Recognition of a YebG family protein by a helical minibinder

The surface covered on the target, a YebG family protein from Thiopseudomonas alkaliphila, was a largely helical patch of aliphatic and aromatic side chains, bordered by loops and polar residues. The structures and binding effects described here were all computed, and none was measured.

Target sequence: MAIETLYRSTRDPKTLFMEKNLADQHDKMLELAERLTDLIGDAVPALTEDHCEEVAIYLAKHRDIFARAFRNQLKALDELTPSSETPEA

Starting binder, 88 residues: SNSSKILILYAIGVAAMLDALFYIDEYEDNGGSLSKDALDGLKNAKKILRYAYDQLKKKAKKDDELVRKFLETIERFMDSAEDVIRNN

Predicted starting complex, target first:
């Protein structure tokens, strides 16, 4: 049996990655989502706290797509799809 | 499901609101002016706001109070963006 090295996300300790940079990117995503939750709550009072968190996580998870869309590459938004490659009941 | 599509549209709308707010705040901080690149960015944010508005209006339940309030919020951001665009 080969030795495996796993990297634990600091901000999401239940999540393990095979590469350090993936764990680092996950932690950066969660940090961004935390900041976005506060900003969204202030800017969009129509959203509930739970919706602000869900939206913030979604934005942070797909931050590269949104950054491209805001640089006049609107077709980048076509890459936003619900994950369907692993169907869930 | 329709719920997942609605969440995505909320995310798109919120992202465009935050982007527009950045440029609107810069406009006010600079005494009523934006660089050409910032103005182009604000125009793009308004396009994305329009997209989210139109899609939510088509796809969401018509009697959903959260959707109605969110659409009103998009309208306020689009109006603010248009005022800044008109003055530049």
């Amino acid at each position: 049996m080969a030795i495996e090295t796993l990297y634990r996300s600091t901000r999401d300790p239940k999540t393990l990655f095979m590469e350090k940079n993936l764990a680092d990117q996950h932690d950066k995503m969660l940090e961004l989502a935390e900041r976005l939750t506060d900003l969204i709550g202030d800017a969009v009072p129509a959203l509930t706290e739970d919706h602000c968190e869900e939206v913030a996580i979604y934005l942070a998870k797909h931050r590269d797509i949104f950054a491209r869309a805001f640089r006049n590459q609107l077709k980048a938004l076509d890459e936003l799809t619900p994950s369907s490659e692993t169907p869930e009941a | 499901s329709n719920s997942s599509k609605i969440l995505i549209l909320y995310a798109i709308g919120v992202a465009a609101m935050l982007d527009a707010l950045f440029y609107i705040d810069e406009y006010e901080d600079n005494g009523g002016s934006l660089s050409k690149d910032a103005l182009d960015g604000l125009k793009n944010a308004k396009k994305i706001l329009r997209y989210a508005y139109d899609q939510l209006k088509k796809k969401a339940k018509k009697d959903d109070e959260l959707v109605r309030k969110f659409l009103e919020t998009i309208e306020r951001f689009m109006d603010s963006a248009e005022d800044v665009i008109r003055n530049n």

The binder's first helix lay across target Ile40, Val55, Tyr58, Leu59, Phe66 and Phe70. Its second helix met the target around Ala69 and Asn72, and its third met the stretch from Val44 to His51. Each trial made substitutions in the best binder so far, called the reference, and was judged against it.

Trial 1. The binder received valine in place of Leu7, phenylalanine in place of Leu66, valine in place of Thr73 and glutamate in place of Phe77. Leu7 had rested on target Glu54 and Val55, and Leu66 on target Ala46, Leu47 and His51; the other two made only glancing contact. Once these substitutions were made, the predicted interaction was undermined. No reliable pose emerged, and no single substitution could be blamed.

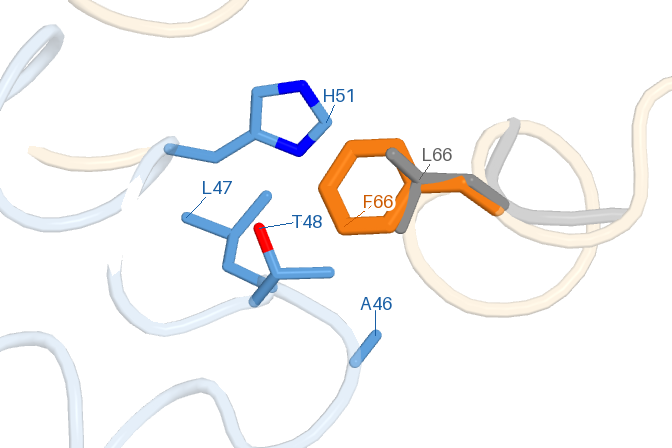
Phenylalanine (orange) in place of binder Leu66 (gray), overlaid on the earlier pose, with target Ala46, Leu47, Thr48 and His51 (blue). Each close-up shows one of several predicted models, with close polar atoms joined by dashes; the discussion ignores those that don't recur across predictions.

Trial 2. Tyrosine went in place of Leu7, which lay against target Glu54 and Val55, and glutamine in place of Ala16, which lay against target Phe70. In modelled binding, the variant was impaired. It could not be placed with confidence; either larger side chain may have crowded the interface.

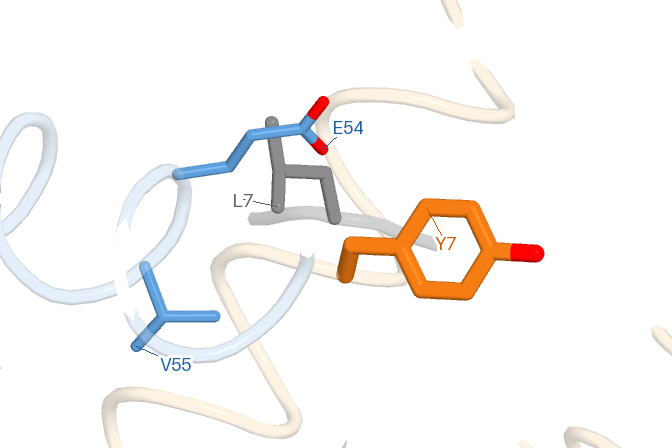
Tyrosine in place of binder Leu7, overlaid on the earlier pose, with target Glu54 and Val55.

Trial 3. The sole substitution was tyrosine in place of Ile12, which had touched target Phe66 and Leu80. The computed result was a regression from the reference. No dependable binding geometry remained, suggesting that this hydrophobic site could not accommodate a large ring with a polar tip.

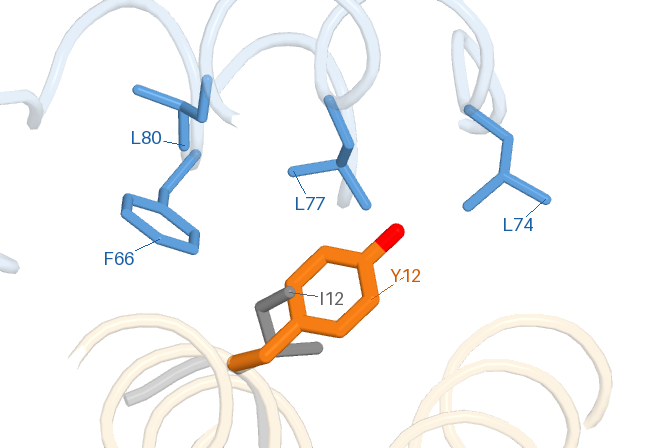
Tyrosine in place of binder Ile12, with target Phe66, Leu74, Leu77 and Leu80.

Trial 4. Glutamate was put in place of Leu66, a neighbour of target Ala46, Leu47 and His51. The variant was predicted to bind far better and became the reference. Glu66 still lay against target Leu47 and His51, and now hydrogen-bonded to His51 and to the backbone and side chain of Thr48. Binder Tyr10 also gained contact with target His51, and binder Lys69 with target Ala46. The carboxylate probably satisfied polar groups that leucine could only cover.

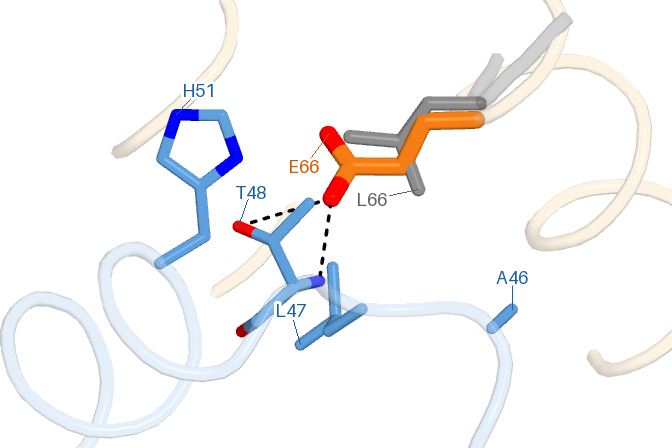
Glutamate in place of binder Leu66, with target Ala46, Leu47, Thr48 and His51.

Trial 5. Glutamine went in place of Ala11, which sat against target Tyr58 and Leu59, and valine in place of Leu18, which grazed target Leu36, Ile40 and Ala43. With both made, the modelled interaction was severely undermined. No convincing pose was found. Glutamine may have been too long for the space at position 11, although its effect was not isolated.

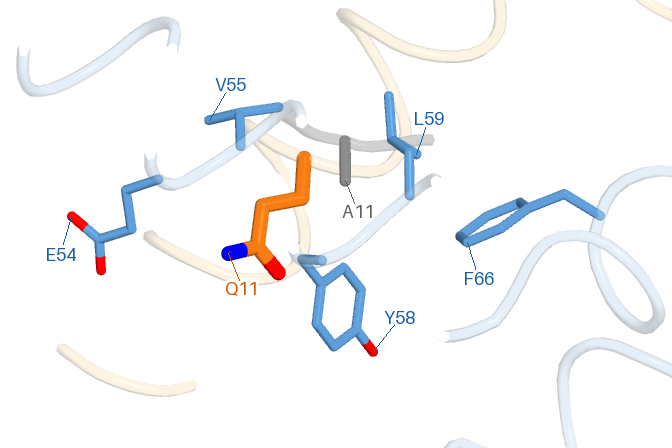
Glutamine in place of binder Ala11, with target Val55, Tyr58, Leu59 and Phe66.

Trial 6. Phenylalanine was tried in place of Leu7, which now leaned on target Glu54. Predicted binding was impaired. The ring reached target Val55 and Tyr58 as well, but binder Tyr10, Ala11 and Glu66 lost their packing against target His51, Leu59 and Leu47, respectively. In this setting, fitting the ring apparently cost more than it returned.

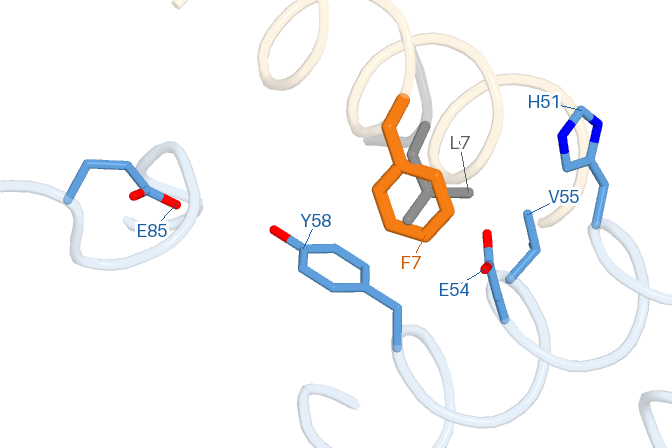
Phenylalanine in place of binder Leu7, with target His51, Glu54, Val55 and Tyr58.

Trial 7. Isoleucine went in place of Val14, which touched target Ile40, Val55 and Leu59, and methionine in place of Asp19, which touched target Phe70. The pair marked a computed regression from the reference. Met19 kept the old contact, whereas Ile14 now met target Ile40 and Val44, and binder Ile12 and Met17 parted from target Phe66 and Val44, respectively. Extra bulk at position 14 may have displaced the helix.

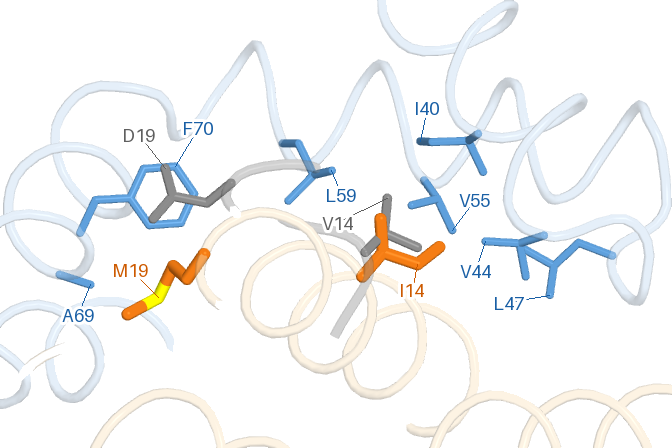
Isoleucine and methionine in place of binder Val14 and Asp19, with target Ile40, Val44, Val55 and Phe70.

Trial 8. This trial combined lysine in place of Ser4, phenylalanine in place of Leu7, isoleucine in place of Met17 and serine in place of Asp19. Ser4 had no steady partner; the others touched target Glu54, Val44 and Phe70, respectively. The variant showed neither gain nor loss in predicted binding, and the reference stood. Lys4 brushed target Pro82, Ile17 and Ser19 kept the old contacts, and Phe7 sat as in trial 6. Its companions may have offset the ring's cost.

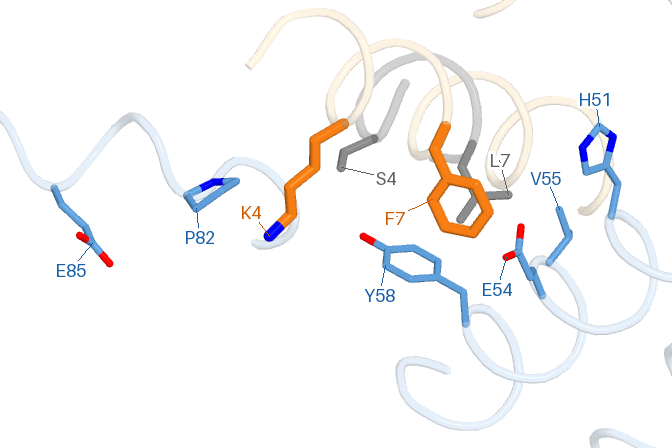
Phenylalanine and lysine in place of binder Leu7 and Ser4, with target Glu54, Val55, Tyr58 and Pro82.

Trial 9. Alanine went in place of Val14, which lay among target Ile40, Val55 and Leu59, and isoleucine in place of Met17, which rested on target Val44. Once both were made, the predicted interaction was strengthened, and the variant became the reference. Ala14 retained only target Ile40, and Ile17 stayed on Val44. However, binder Ala15 now reached target Leu59, and binder Leu18 reached target Leu39 and Ile40. The pair plausibly let the helix settle closer.

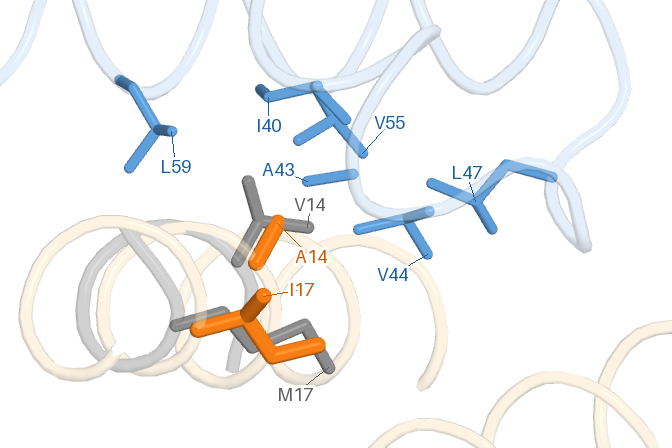
Alanine and isoleucine in place of binder Val14 and Met17, with target Ile40, Val44, Val55 and Leu59.

Trial 10. The binder took threonine in place of Lys5, valine in place of Tyr10, proline in place of Lys36 and aspartate in place of Ala38. Only Tyr10 had steady partners, target Leu47 and His51. Modelled binding was essentially unchanged, so the reference remained. Val10 touched target Leu47 and Val55, and binder Glu66 lost its hydrogen bond to the side chain of target Thr48. Neither that bond nor the tyrosine ring seemed indispensable.

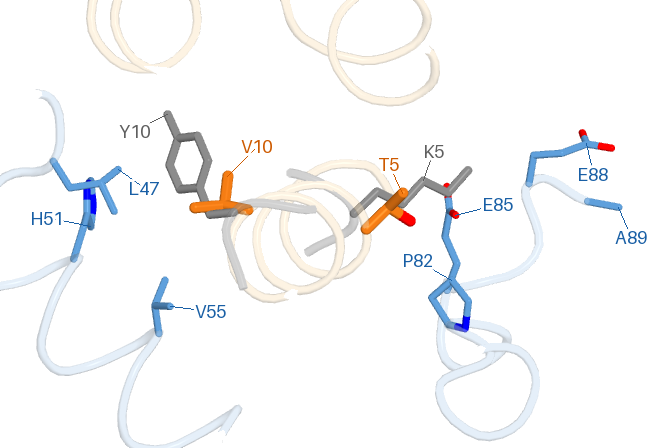
Valine and threonine in place of binder Tyr10 and Lys5, with target Leu47, His51, Val55 and Pro82.

Trial 11. The substitutions were isoleucine in place of both Tyr10 and Asp19, methionine in place of Ile12 and tyrosine in place of binder Phe70. Tyr10 had touched target Leu47 and His51, Asp19 target Phe70, Ile12 target Phe66, and binder Phe70 target Val44 and Leu47. The prediction was a regression from the reference. Most contacts survived: Ile10 exchanged target His51 for Val55, Met12 added target Leu77, and binder Ile8 lost target Pro82. These shifts did not clearly explain the result.

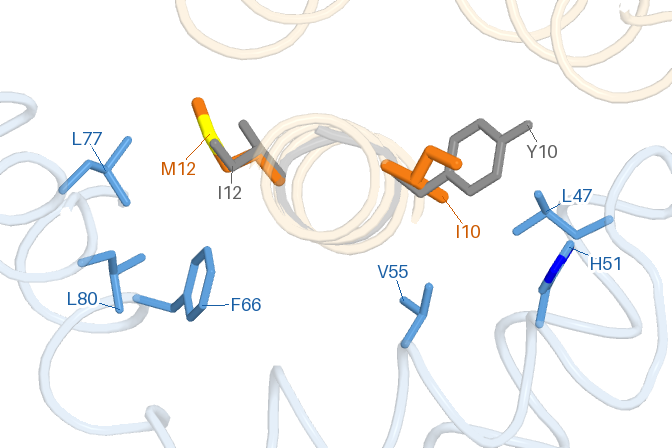
Methionine and isoleucine in place of binder Ile12 and Tyr10, with target Leu47, Val55, Phe66 and Leu77.

Trial 12. Alanine went in place of Ser4, leucine in place of Ala11, tyrosine in place of Ile17 and arginine in place of Lys69. Ser4 had no lasting contact, while Ala11 met target Tyr58 and Leu59, Ile17 target Val44, and Lys69 target Ala46. The variant was predicted to bind far worse and was dropped. It had no trustworthy pose. As in trial 5, crowding at position 11 was a plausible but unproven cause.

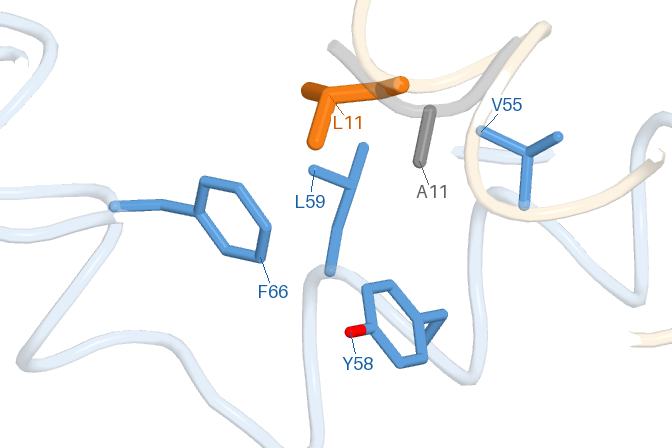
Leucine in place of binder Ala11, with target Val55, Tyr58, Leu59 and Phe66.

Trial 13. The binder received serine in place of Lys5, lysine in place of Leu7, isoleucine in place of Asp19 and aspartate in place of Asn44. Lys5 had no regular partner, Leu7 touched target Glu54, Asp19 touched target Phe70, and Asn44 hydrogen-bonded to the target backbone at Ala69 and Phe70. With these made, the computed interaction was greatly undermined. Lys7 formed a salt bridge with target Glu54, but Asp44 lost the backbone bonds and merely grazed target Asn72. Aspartate cannot donate hydrogen bonds as asparagine does, which may account for part of the loss.

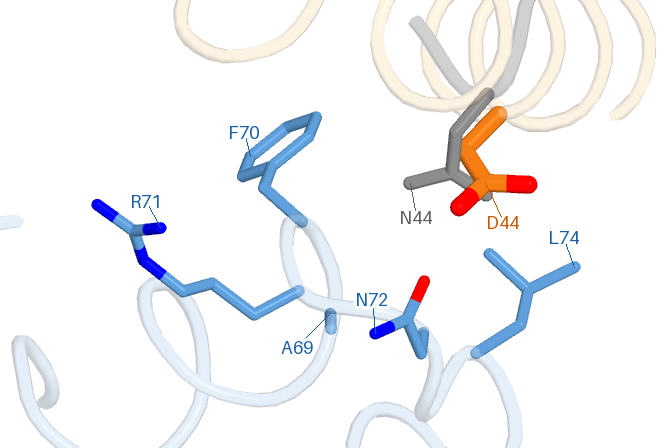
Aspartate in place of binder Asn44, with target Ala69, Phe70 and Asn72.

Trial 14. Methionine went in place of Asn2, phenylalanine in place of Leu7, valine in place of Tyr10 and serine in place of Ala45. Leu7 had touched target Glu54, and Tyr10 target Leu47 and His51; the others lacked steady contacts. In predicted binding the variant was improved, and it became the reference. Met2 covered target His51, Phe7 spanned target Glu54, Val55, Tyr58 and Thr86, Val10 held target Leu47, and Ser45 skimmed target Phe70. In contrast to trials 6 and 8, binder Glu66 stayed against target Leu47. The smaller residue at position 10 may have made room for the ring, though no substitution could be credited alone.

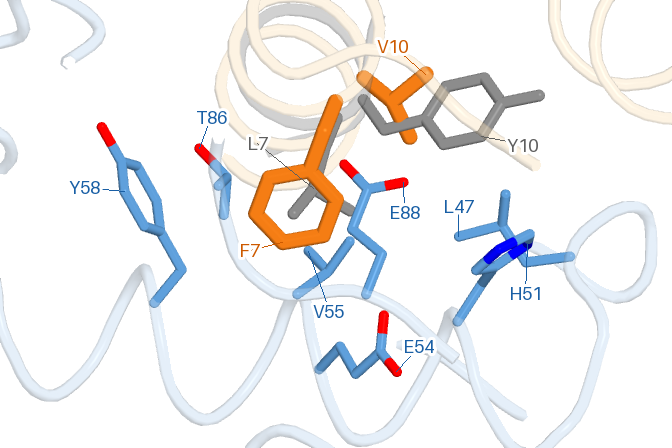
Phenylalanine and valine in place of binder Leu7 and Tyr10, with target Leu47, Glu54, Val55, Tyr58 and Thr86.

Trial 15. This trial put tyrosine in place of Phe7, valine in place of Ile12, isoleucine in place of Leu21 and glycine in place of Glu66. Phe7 had the contacts just described, Ile12 touched target Phe66, Leu77 and Leu80, Leu21 grazed target Ala43, and Glu66 bonded to target Thr48 and His51. The modelled outcome was a large regression from the reference. Tyr7 gained a hydrogen bond to the backbone of target Glu54, but Val12 kept only target Phe66, and Gly66 scarcely reached the target. The lost packing and polar bonds probably outweighed that gain.

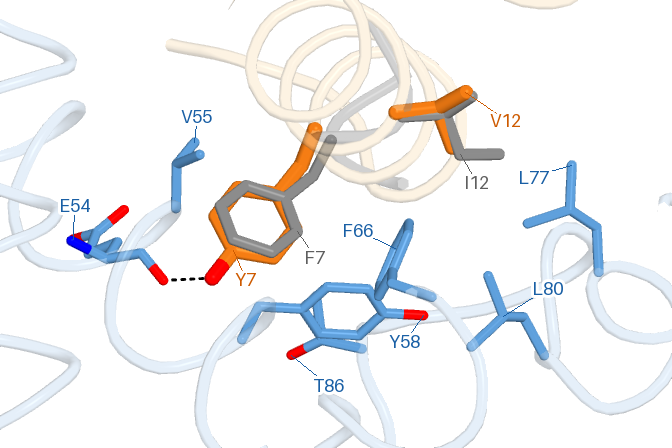
Tyrosine and valine in place of binder Phe7 and Ile12, with target Glu54, Tyr58, Phe66, Leu77 and Leu80.

Trial 16. Aspartate went in place of Asn44, which bonded to the backbone of target Ala69, and alanine in place of Glu66, which bonded to target Thr48 and His51. The variant was expected to bind worse and was set aside. Asp44 still lay against target Asn72, while Ala66 only brushed target Ala46. Loss of the hydrogen bonds was the likely cause, though the share of each site was unresolved.

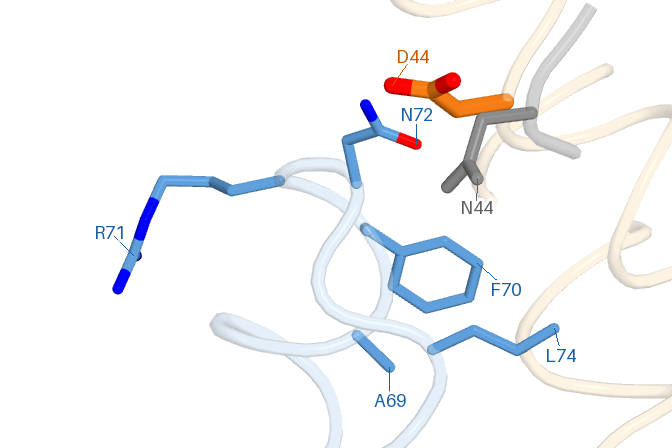
Aspartate in place of binder Asn44, with target Ala69, Phe70, Arg71 and Asn72.

Trial 17. The binder took leucine in place of Met2, serine in place of Leu18, aspartate in place of Glu66 and methionine in place of Phe70. Met2 had touched target His51, Leu18 target Leu39 and Ile40, Glu66 target Leu47, Thr48 and His51, and binder Phe70 target Val44 and Leu47. Once these were made, the predicted interaction was sharply undermined. The binder found no well-defined position. Reduced hydrophobic cover and the shorter reach of aspartate may both have contributed.

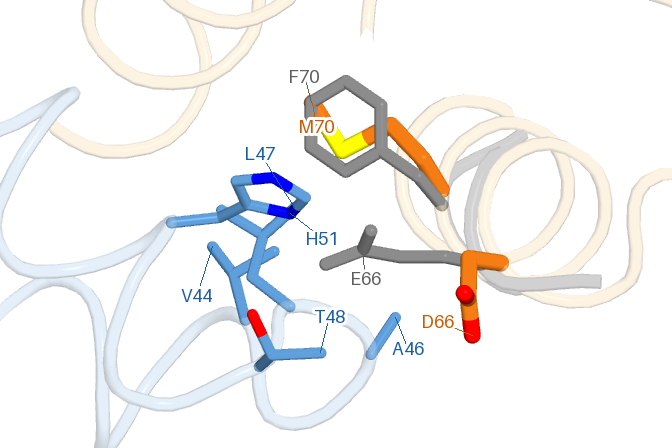
Aspartate and methionine in place of binder Glu66 and Phe70, overlaid on the earlier pose, with target Val44, Leu47, Thr48 and His51.

The best design was that of trial 14, which also carried the substitutions of trials 4 and 9. Its interface was modelled with confidence, and it was predicted to bind far better than the starting binder.

Final sequence: SMSSKIFILVAIGAAAILDALFYIDEYEDNGGSLSKDALDGLKNSKKILRYAYDQLKKKAKKDDEEVRKFLETIERFMDSAEDVIRNN

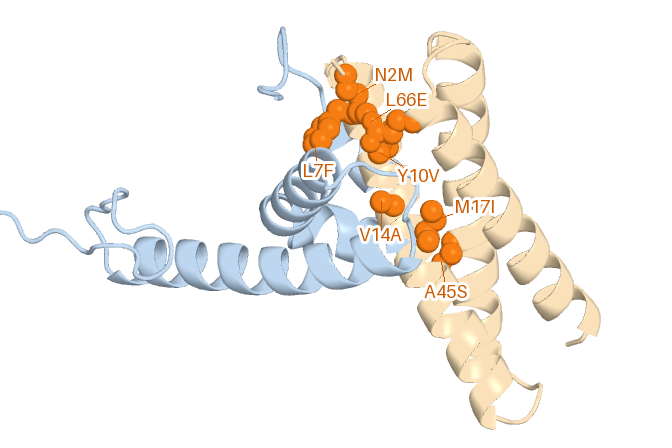
The final complex, with the target pale blue, the binder pale orange and side chains that differ from the start as orange spheres.

The predictions favored a closely fitted, hydrophobic first helix with a polar anchor on either side. The clearest preference was for glutamate at binder position 66, hydrogen-bonded to target His51 and the Thr48 backbone. On the other side, binder Asn44 offered an amide to the backbone of target Ala69, although it was tested only alongside other substitutions.

Between the anchors, the favored binder had alanine at positions 11, 14, 15 and 16, where the helix appeared to run close to the target. Aliphatic side chains surrounded them: Ile8 on target Tyr58, Ile12 on target Phe66, Leu77 and Leu80, Ile17 on target Val44, and Leu18 on target Leu39 and Ile40. Binder Phe70 covered target Val44 and Leu47. Phenylalanine at position 7 was favored only in a design that also had Met2, Val10 and Ser45.

The predictions disfavored tyrosine at binder position 12, as well as combinations that enlarged positions 11, 14 or 16, put aspartate at 44, or shortened or removed the acidic side chain at 66. A new ring contact, salt bridge or hydrogen bond was no assurance of better predicted binding when established contacts were lost along the way.